Student: The target is an HPt domain-containing protein from Nereida, with this sequence: MIDWAQVRALQSDVGDEIFDEVVKIFDIETRGLIGALEGSTTDAERSKIAHGIRGSAVNFGMSDVVEAAKQIEQQPENVAHVATLRQAYDSTIDVFLTNLGAKRLNQEFG

The starting minibinder is: MENEKEEEAFFIMDVLQRIIRILTNFSKKKLGPDEVLYKLDKLEELVPYASSDESGKRFIRLIRKLKEEVKKKQ

Folding the sequences together gives this model.
């Protein structure tokens, strides 16, 4: 789930253009880390990458992503948790971007 | 993953986390505009020493844009 109160406060403070750039950087880098996670071959590598993903996701209150990453850190040998994280992220980021688009449309009187 | 590209990825995520935390504290009124500008100045000084490639330049531009927006709220 997403902490929309925090997200909208950030968005209001910096404006849509800058906030979109922050979100794009976050999305690009998180997808890259998930790809690295899916290609990882050791428990240590999976745990390290999952830790990085959890640290970033907590900033937007993406609780499903945080929990899935935490499961990988706790059980890095269980590769099924990697698929769970991918699915949690894909679902969460889709909702996140959709709601940002809807907000911009309303602000543009659309 | 033992190469410079892995280190760059973790650096990018660390800088991004620092930016988001500063802005979150600003939005929650834990930091005022002057404090935010000070922290962004310090972060801007750090970025060139950690990276001199296009990622570093992108963050410098982002930080400078953020400072301009925060100055409007002083």
């Amino acid at each position: 789930m997403i902490d929309w109160a925090q997200v909208r406060a950030l968005q209001s403070d910096v404006g849509d253009e800058i906030f979109d750039e922050v979100v794009k950087i976050f999305d690009i880098e998180t997808r890259g880390l998930i790809g690295a996670l899916e290609g990882s071959t050791t428990d240590a590598e999976r745990s390290k990458i999952a830790h990085g993903i959890r640290g970033s996701a907590v900033n937007f209150g993406m609780s499903d992503v945080v929990e899935a990453a935490k499961q990988i850190e706790q059980q890095p040998e269980n590769v099924a948790h990697v698929a769970t994280l991918r699915q949690a992220y894909d679902s969460t980021i889709d909702v996140f971007l959709t709601n940002l688009g809807a907000k911009r449309l309303n602000q543009e009187f659309g | 993953m033992e190469n410079e590209k892995e280190e760059e990825a973790f650096f990018i995520m660390d800088v991004l986390q620092r930016i988001i935390r500063i802005l979150t504290n600003f939005s929650k009124k834990k930091l005022g505009p002057d404090e935010v500008l000070y922290k962004l100045d310090k972060l801007e000084e750090l970025v060139p020493y950690a990276s001199s490639d296009e990622s570093g330049k992108r963050f410098i531009r982002l930080i400078r844009k953020l400072k301009e927006e925060v100055k409007k709220k002083q």

How does it sit?

Tutor: Binder helix 1 runs along the target's helices, with M13, L16 and I20 near target E29, F26 and F60, respectively. Helix 3 covers target I18, E21 and I25. All structures and binding effects here are computed, so however plausible, none is a measurement.

Student: The first variant has E6S, R21F, R58K and K65Y. Binder E6 grazes target K48, R21 has no stable partner, R58 meets target I25, and K65 touches target I18 and pairs with E21.

Tutor: Predicted affinity decreases, so the starting design stays. Y65 keeps target I18 but loses the salt bridge, and K58 leaves target I25. A looser helix 3 may be responsible.

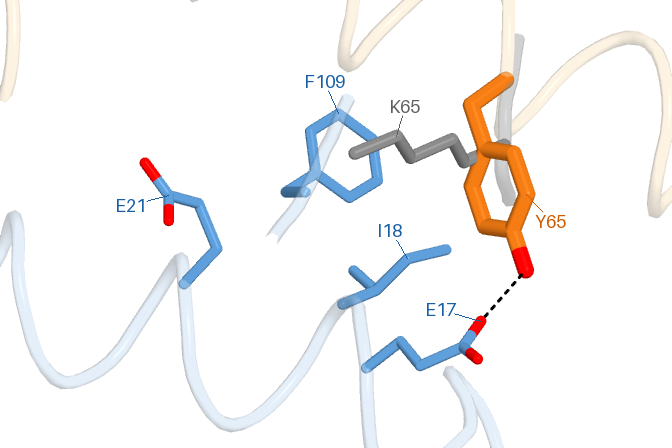
K65Y is shown near target E17, I18 and E21, with the old side chain gray, the new one orange and target residues blue. Here and below, any dashes link polar atoms that lie close in one sampled model; only those that persist from model to model count as bonds in the text.

Student: What about M1N and S27R? M1 has no lasting contact, and S27 hydrogen-bonds to target D13.

Tutor: Predicted binding is essentially unchanged, and neither is kept. R27 forms a salt bridge with target D13, perhaps just trading one polar contact for another.

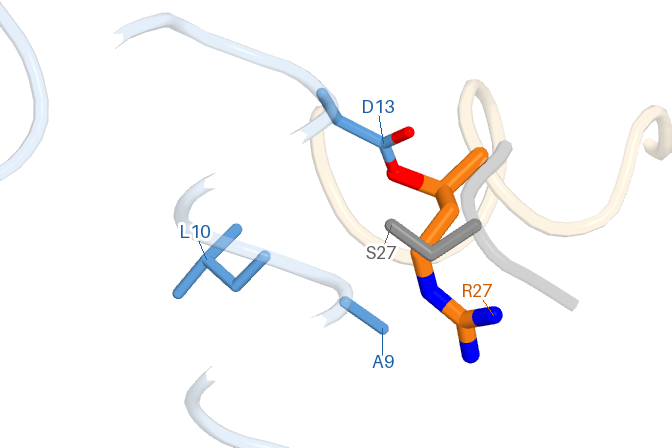
S27R is shown with target A9, L10 and D13.

Student: And L16Y, F26L and K73R? L16 rests on target I25 and F26, while binder F26 and K73 both meet target D13, the lysine through a salt bridge.

Tutor: These are predicted to impair binding and are dropped. Y16 adds target V22, but L26 disengages and R73 replaces the salt bridge with a backbone hydrogen bond. Tyrosine's hydroxyl may also suit that nonpolar patch poorly.

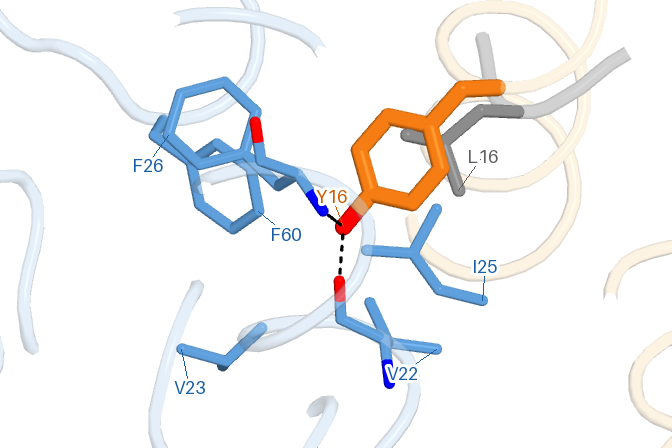
L16Y appears among target V22, I25, F26 and F60.

Student: Take F10L, R58S and L62V. F10 lies against target K48, R58 against target I25, and L62 against target E21 and V22.

Tutor: Predicted affinity holds about level, so the starting design remains. Binder L10 adds target L33, S58 keeps target I25, and V62 loses target V22. Gains and losses may cancel.

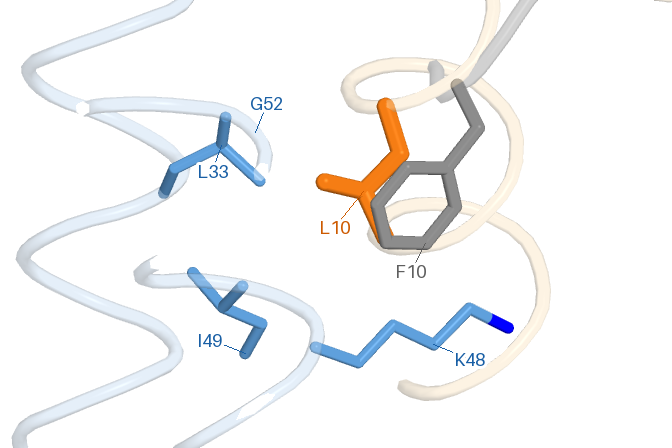
F10L is drawn with target L33, K48 and I49.

Student: How about E6S, F26M, L66Y and E69D? E6 skims target K48, binder F26 meets target D13, and L66 and E69 share target I18, with L66 also reaching target V14.

Tutor: Predicted binding hardly changes, and none is retained. Y66 keeps only target I18 and M26 disengages, possibly offset by a new salt bridge from binder E7 to target K48.

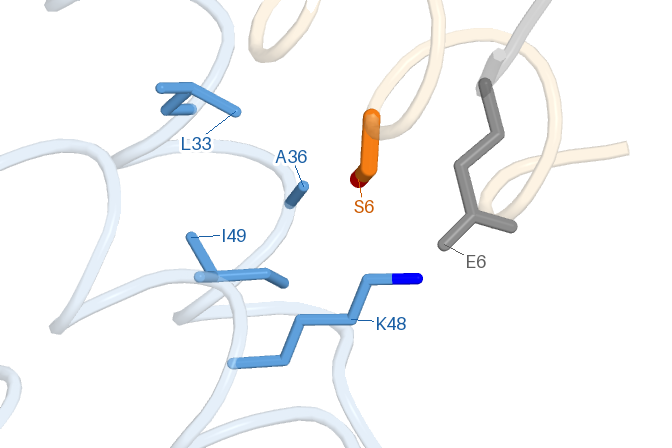
E6S appears with target L33, A36, K48 and I49.

Student: What of A9R, M13L and L16M? Binder A9 brushes target E29, M13 contacts target E29 and L33, and L16 contacts target I25 and F26.

Tutor: Predicted affinity increases, making this the best design so far. R9 forms a salt bridge with target E29 and lies along G32 and L33. L13 reaches target F26, E29 and S56, and M16 reaches target V22, F26 and F60. Charge pairing and a better fit against the aromatic rings could both contribute.

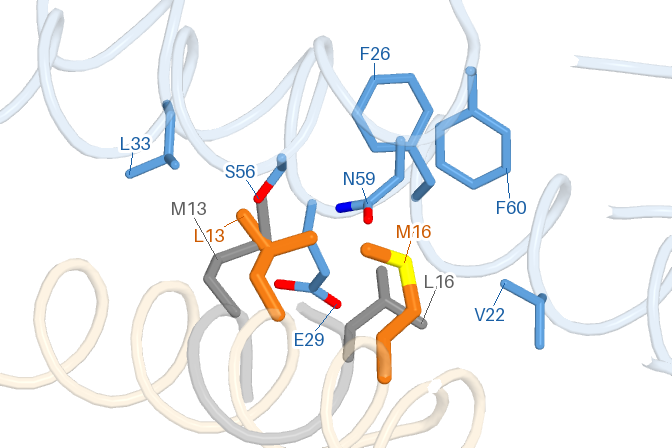
M13L and L16M are shown among target V22, F26, E29, S56 and F60.

Student: On that design, what do F10L and S27K do? F10 now touches target L33, K48 and I49, and S27 touches target D13.

Tutor: They are predicted to stabilize the complex, and both carry forward. Binder L10 keeps target L33 and K48, and K27 stays against target D13. Lysine may suit that acidic neighbor, but the contacts don't clearly explain the gain.

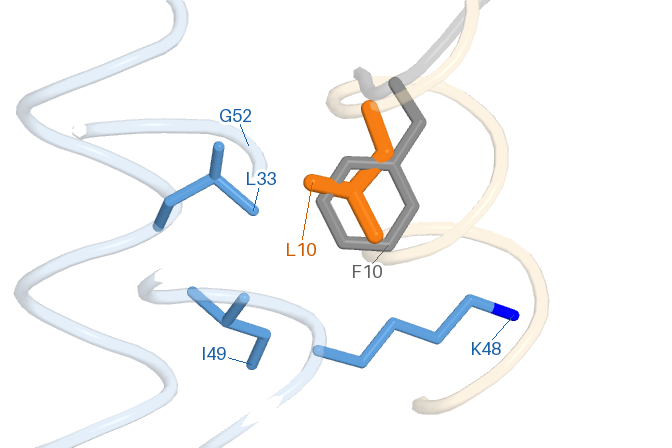
F10L is seen beside target L33, K48, I49 and G52.

Student: Next come E2R, R58S, F59L and Q74M. Only R58 has steady contacts, pairing with target E21, touching I25 and sitting near the like-charged K24.

Tutor: Predicted binding is improved, and all are kept. R2 forms a salt bridge with target E45 and hydrogen-bonds to the target backbone at A36 and G39. L59 meets target I25, S58 sheds the charge conflict, and M74 stays free. The new anchor and reduced repulsion are plausible causes, though neither is isolated.

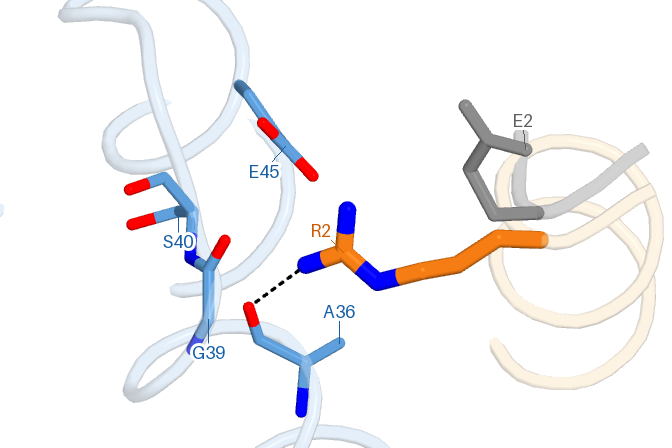
E2R is drawn with target A36, G39, S40 and E45.

Student: And E7Q with S55Q? E7 has a salt bridge to target K48, and S55 a hydrogen bond to target E29.

Tutor: Predicted affinity stays about the same, so neither is adopted. Q7 hydrogen-bonds to target K48, and Q55 leans on target I28 and E29, apparently comparable substitutes.

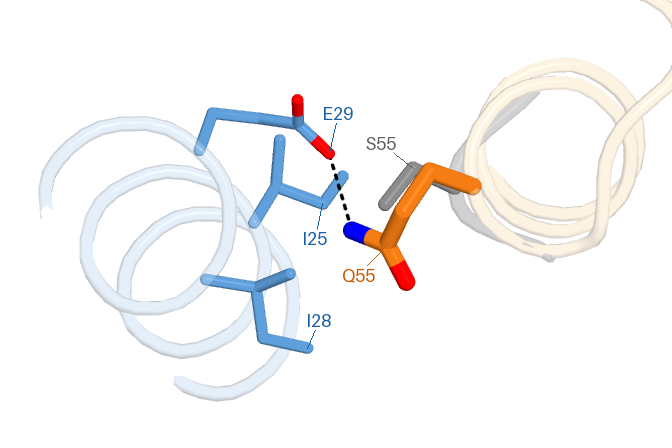
S55Q appears beside target I25, I28 and E29.

Student: What about E6I and D53S? E6 lies against target E45 and I49, and D53, in a loop, is near target E29.

Tutor: The pair is predicted to improve binding and gives the new best design so far. I6 nestles against target A36, E45 and I49, while S53 has no steady partner. Each mutation removes an acid near a target acid, probably easing repulsion.

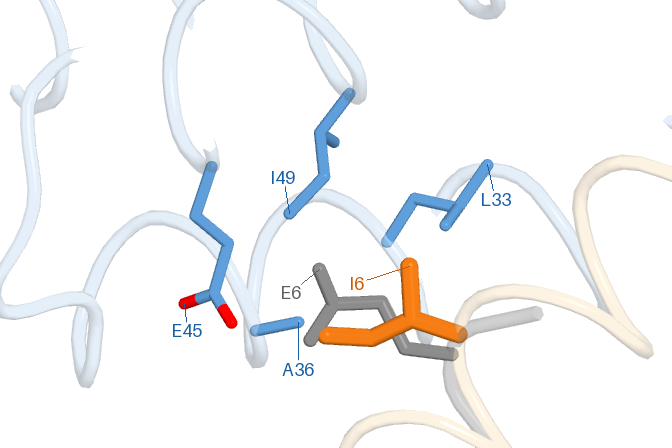
E6I is shown among target L33, A36, E45 and I49.

Student: Consider E7P, I20S, K28R and S58G. E7 pairs with target K48, I20 contacts target L10 and N59, K28 grazes target D13, and S58 meets target I25.

Tutor: Predicted affinity decreases sharply, and the variant is discarded. S20 only brushes target N59, and P7 loses the salt bridge. Lost hydrophobic bulk could matter, and proline and glycine both tend to weaken helices.

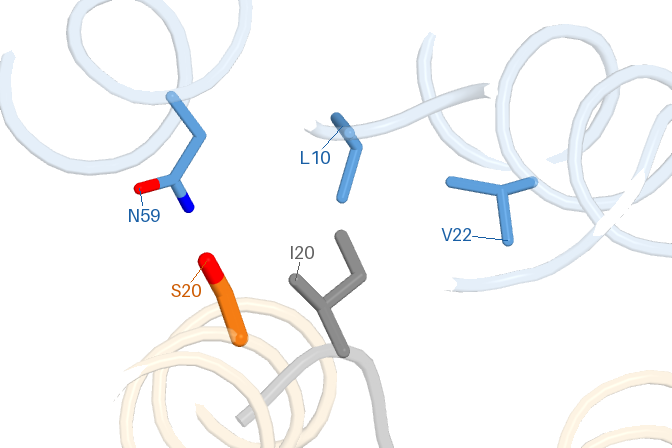
I20S is drawn with target L10, V22 and N59.

Student: How do T24S, A50Q and E69K fare? T24 skims target D13, A50 on helix 2 has no partner, and E69 is near the like-charged target E17.

Tutor: Predicted binding is effectively unchanged, so none is kept. S24 hydrogen-bonds to target D13, and K69 pairs with target E17. Competition from water may make these contacts worth little.

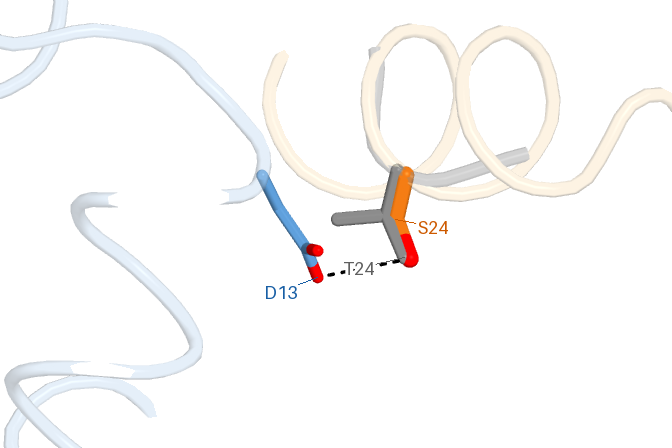
T24S is shown next to target D13.

Student: And A50Q and E69K with L23M instead? L23 rests on target V14.

Tutor: Predicted affinity again hardly moves, and the design stays. M23 keeps target V14, suggesting an equivalent fit, while K69 only grazes that valine.

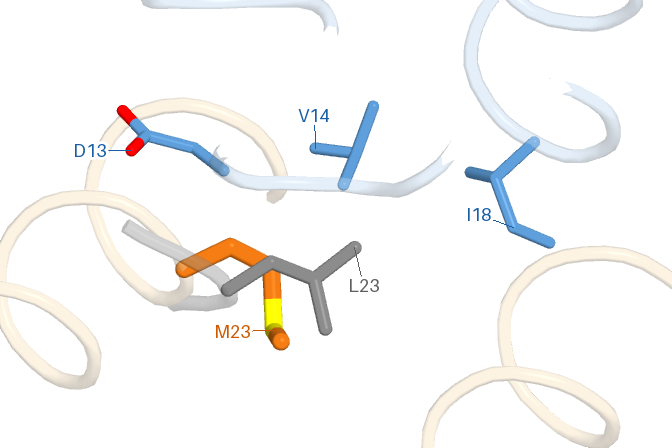
L23M appears with target D13, V14 and I18.

Student: What about R2H, L10Y, S55N and L59W? R2 holds target A36 and E45, binder L10 meets target L33 and K48, S55 bonds to target E29, and L59 touches target I25.

Tutor: They are predicted to destabilize the complex and are set aside. Y10 adds target I49, W59 adds target V22, and N55 keeps the hydrogen bond. But H2 disengages and binder I6 loses target E45 and I49, so a loosened start of helix 1 may outweigh the additions.

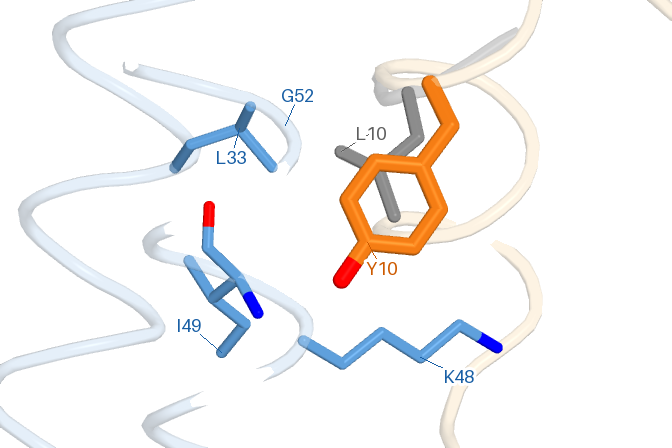
L10Y is seen with target L33, K48 and I49.

Student: Then I6R, L23D and L59E? I6 contacts target A36, E45 and I49, L23 contacts target V14, and L59 contacts target I25.

Tutor: There is little change in predicted binding, and none carries forward. R6 gains a salt bridge to target E45, while D23 and E59 keep the same neighbors. That bridge might offset placing acids against nonpolar side chains.

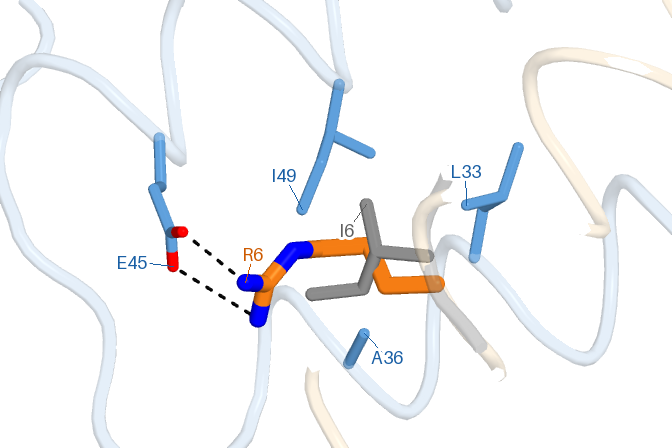
I6R is drawn among target L33, A36, E45 and I49.

Student: What happens with R9Y and L13H? R9 pairs with target E29 and lies along G32 and L33, while L13 meets target F26, E29 and S56.

Tutor: Predicted binding is greatly reduced, so both are dropped. H13 gains hydrogen bonds to target T30 and S56, but Y9 lacks the salt bridge and binder M16 loses target V22 and F60. The new bonds may not repay those losses and the cost of burying a polar ring.

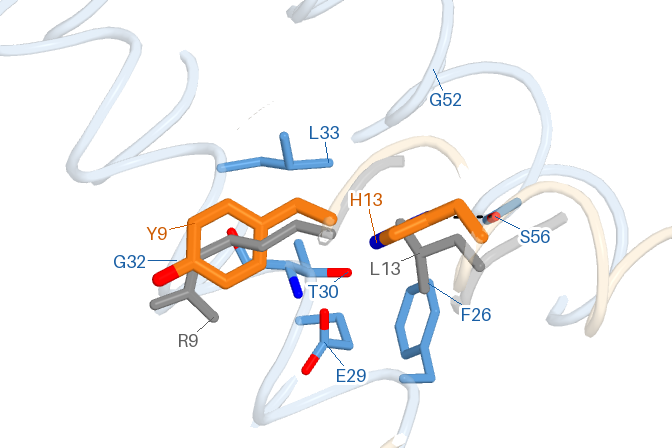
L13H and R9Y are shown with target F26, E29, T30, L33 and S56.

Student: And R9Y with L13K, Q17K and K65Y? R9 and L13 start as before, Q17 touches target S56, and K65 pairs with target E17.

Tutor: Predicted affinity decreases steeply, and these are dropped too. K13 loses target F26, K17 disengages, and neither tyrosine can form a salt bridge. This variant and the previous one both combine R9Y with a polar residue at position 13, so either change could be responsible.

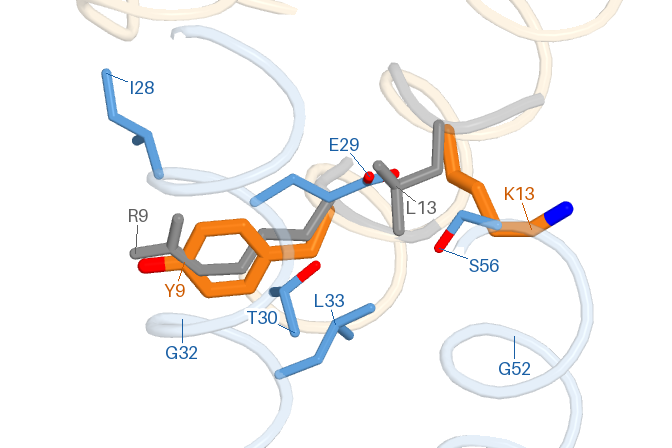
L13K and R9Y appear with target E29, G32, L33 and S56.

Student: How about E7M and L62V? E7 pairs with target K48, and L62 sits against target I18 and E21.

Tutor: Predicted binding is about the same, and neither is kept. M7 lies against target K48 and V62 retains its neighbors, suggesting that this salt bridge is dispensable.

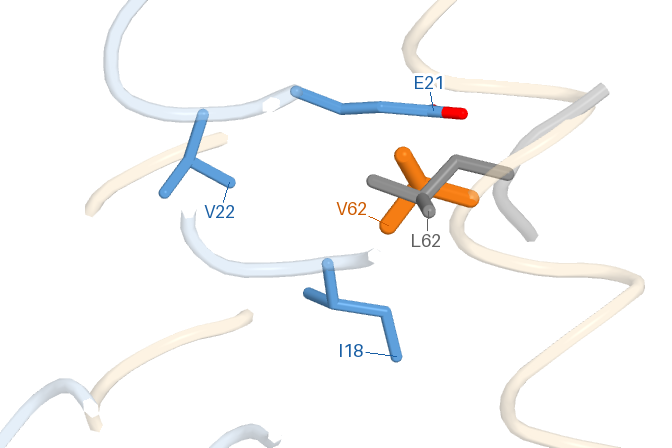
L62V is drawn beside target I18, E21 and V22.

Student: Which design is best overall?

Tutor: The one carrying E2R, E6I, A9R, F10L, M13L, L16M, S27K, D53S, R58S, F59L and Q74M. Its predicted binding is greatly improved over the start, and its interface is modelled with confidence: MRNEKIEERLFILDVMQRIIRILTNFKKKKLGPDEVLYKLDKLEELVPYASSSESGKSLIRLIRKLKEEVKKKM

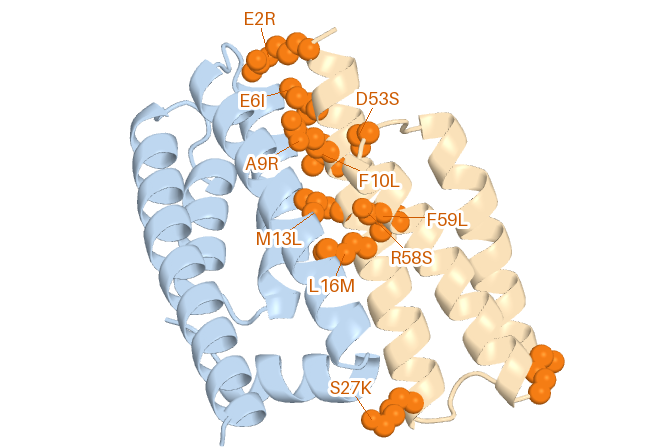
The final complex shows the target in pale blue and the binder in pale orange, with side chains that differ from the start as orange spheres.

Student: So what does this target want from a binder?

Tutor: The predictions favor a nonpolar stripe along helix 1: I6 near target I49, L10 near target L33, L13 and M16 against target F26, and I20 against target L10. Arginines at binder positions 2 and 9 complement target E45 and E29. On helix 3, leucines at 59, 62 and 66 cover target I25 and I18, though those positions tolerate some substitution.

They disfavor acids at binder positions 6 and 53, polar residues at 13 and 20, losing either arginine, and proline or glycine within the helices. Extra polar contacts to target D13 and E17 bring little consistent predicted benefit. Because the mutations come in groups, each single-position preference remains an inference.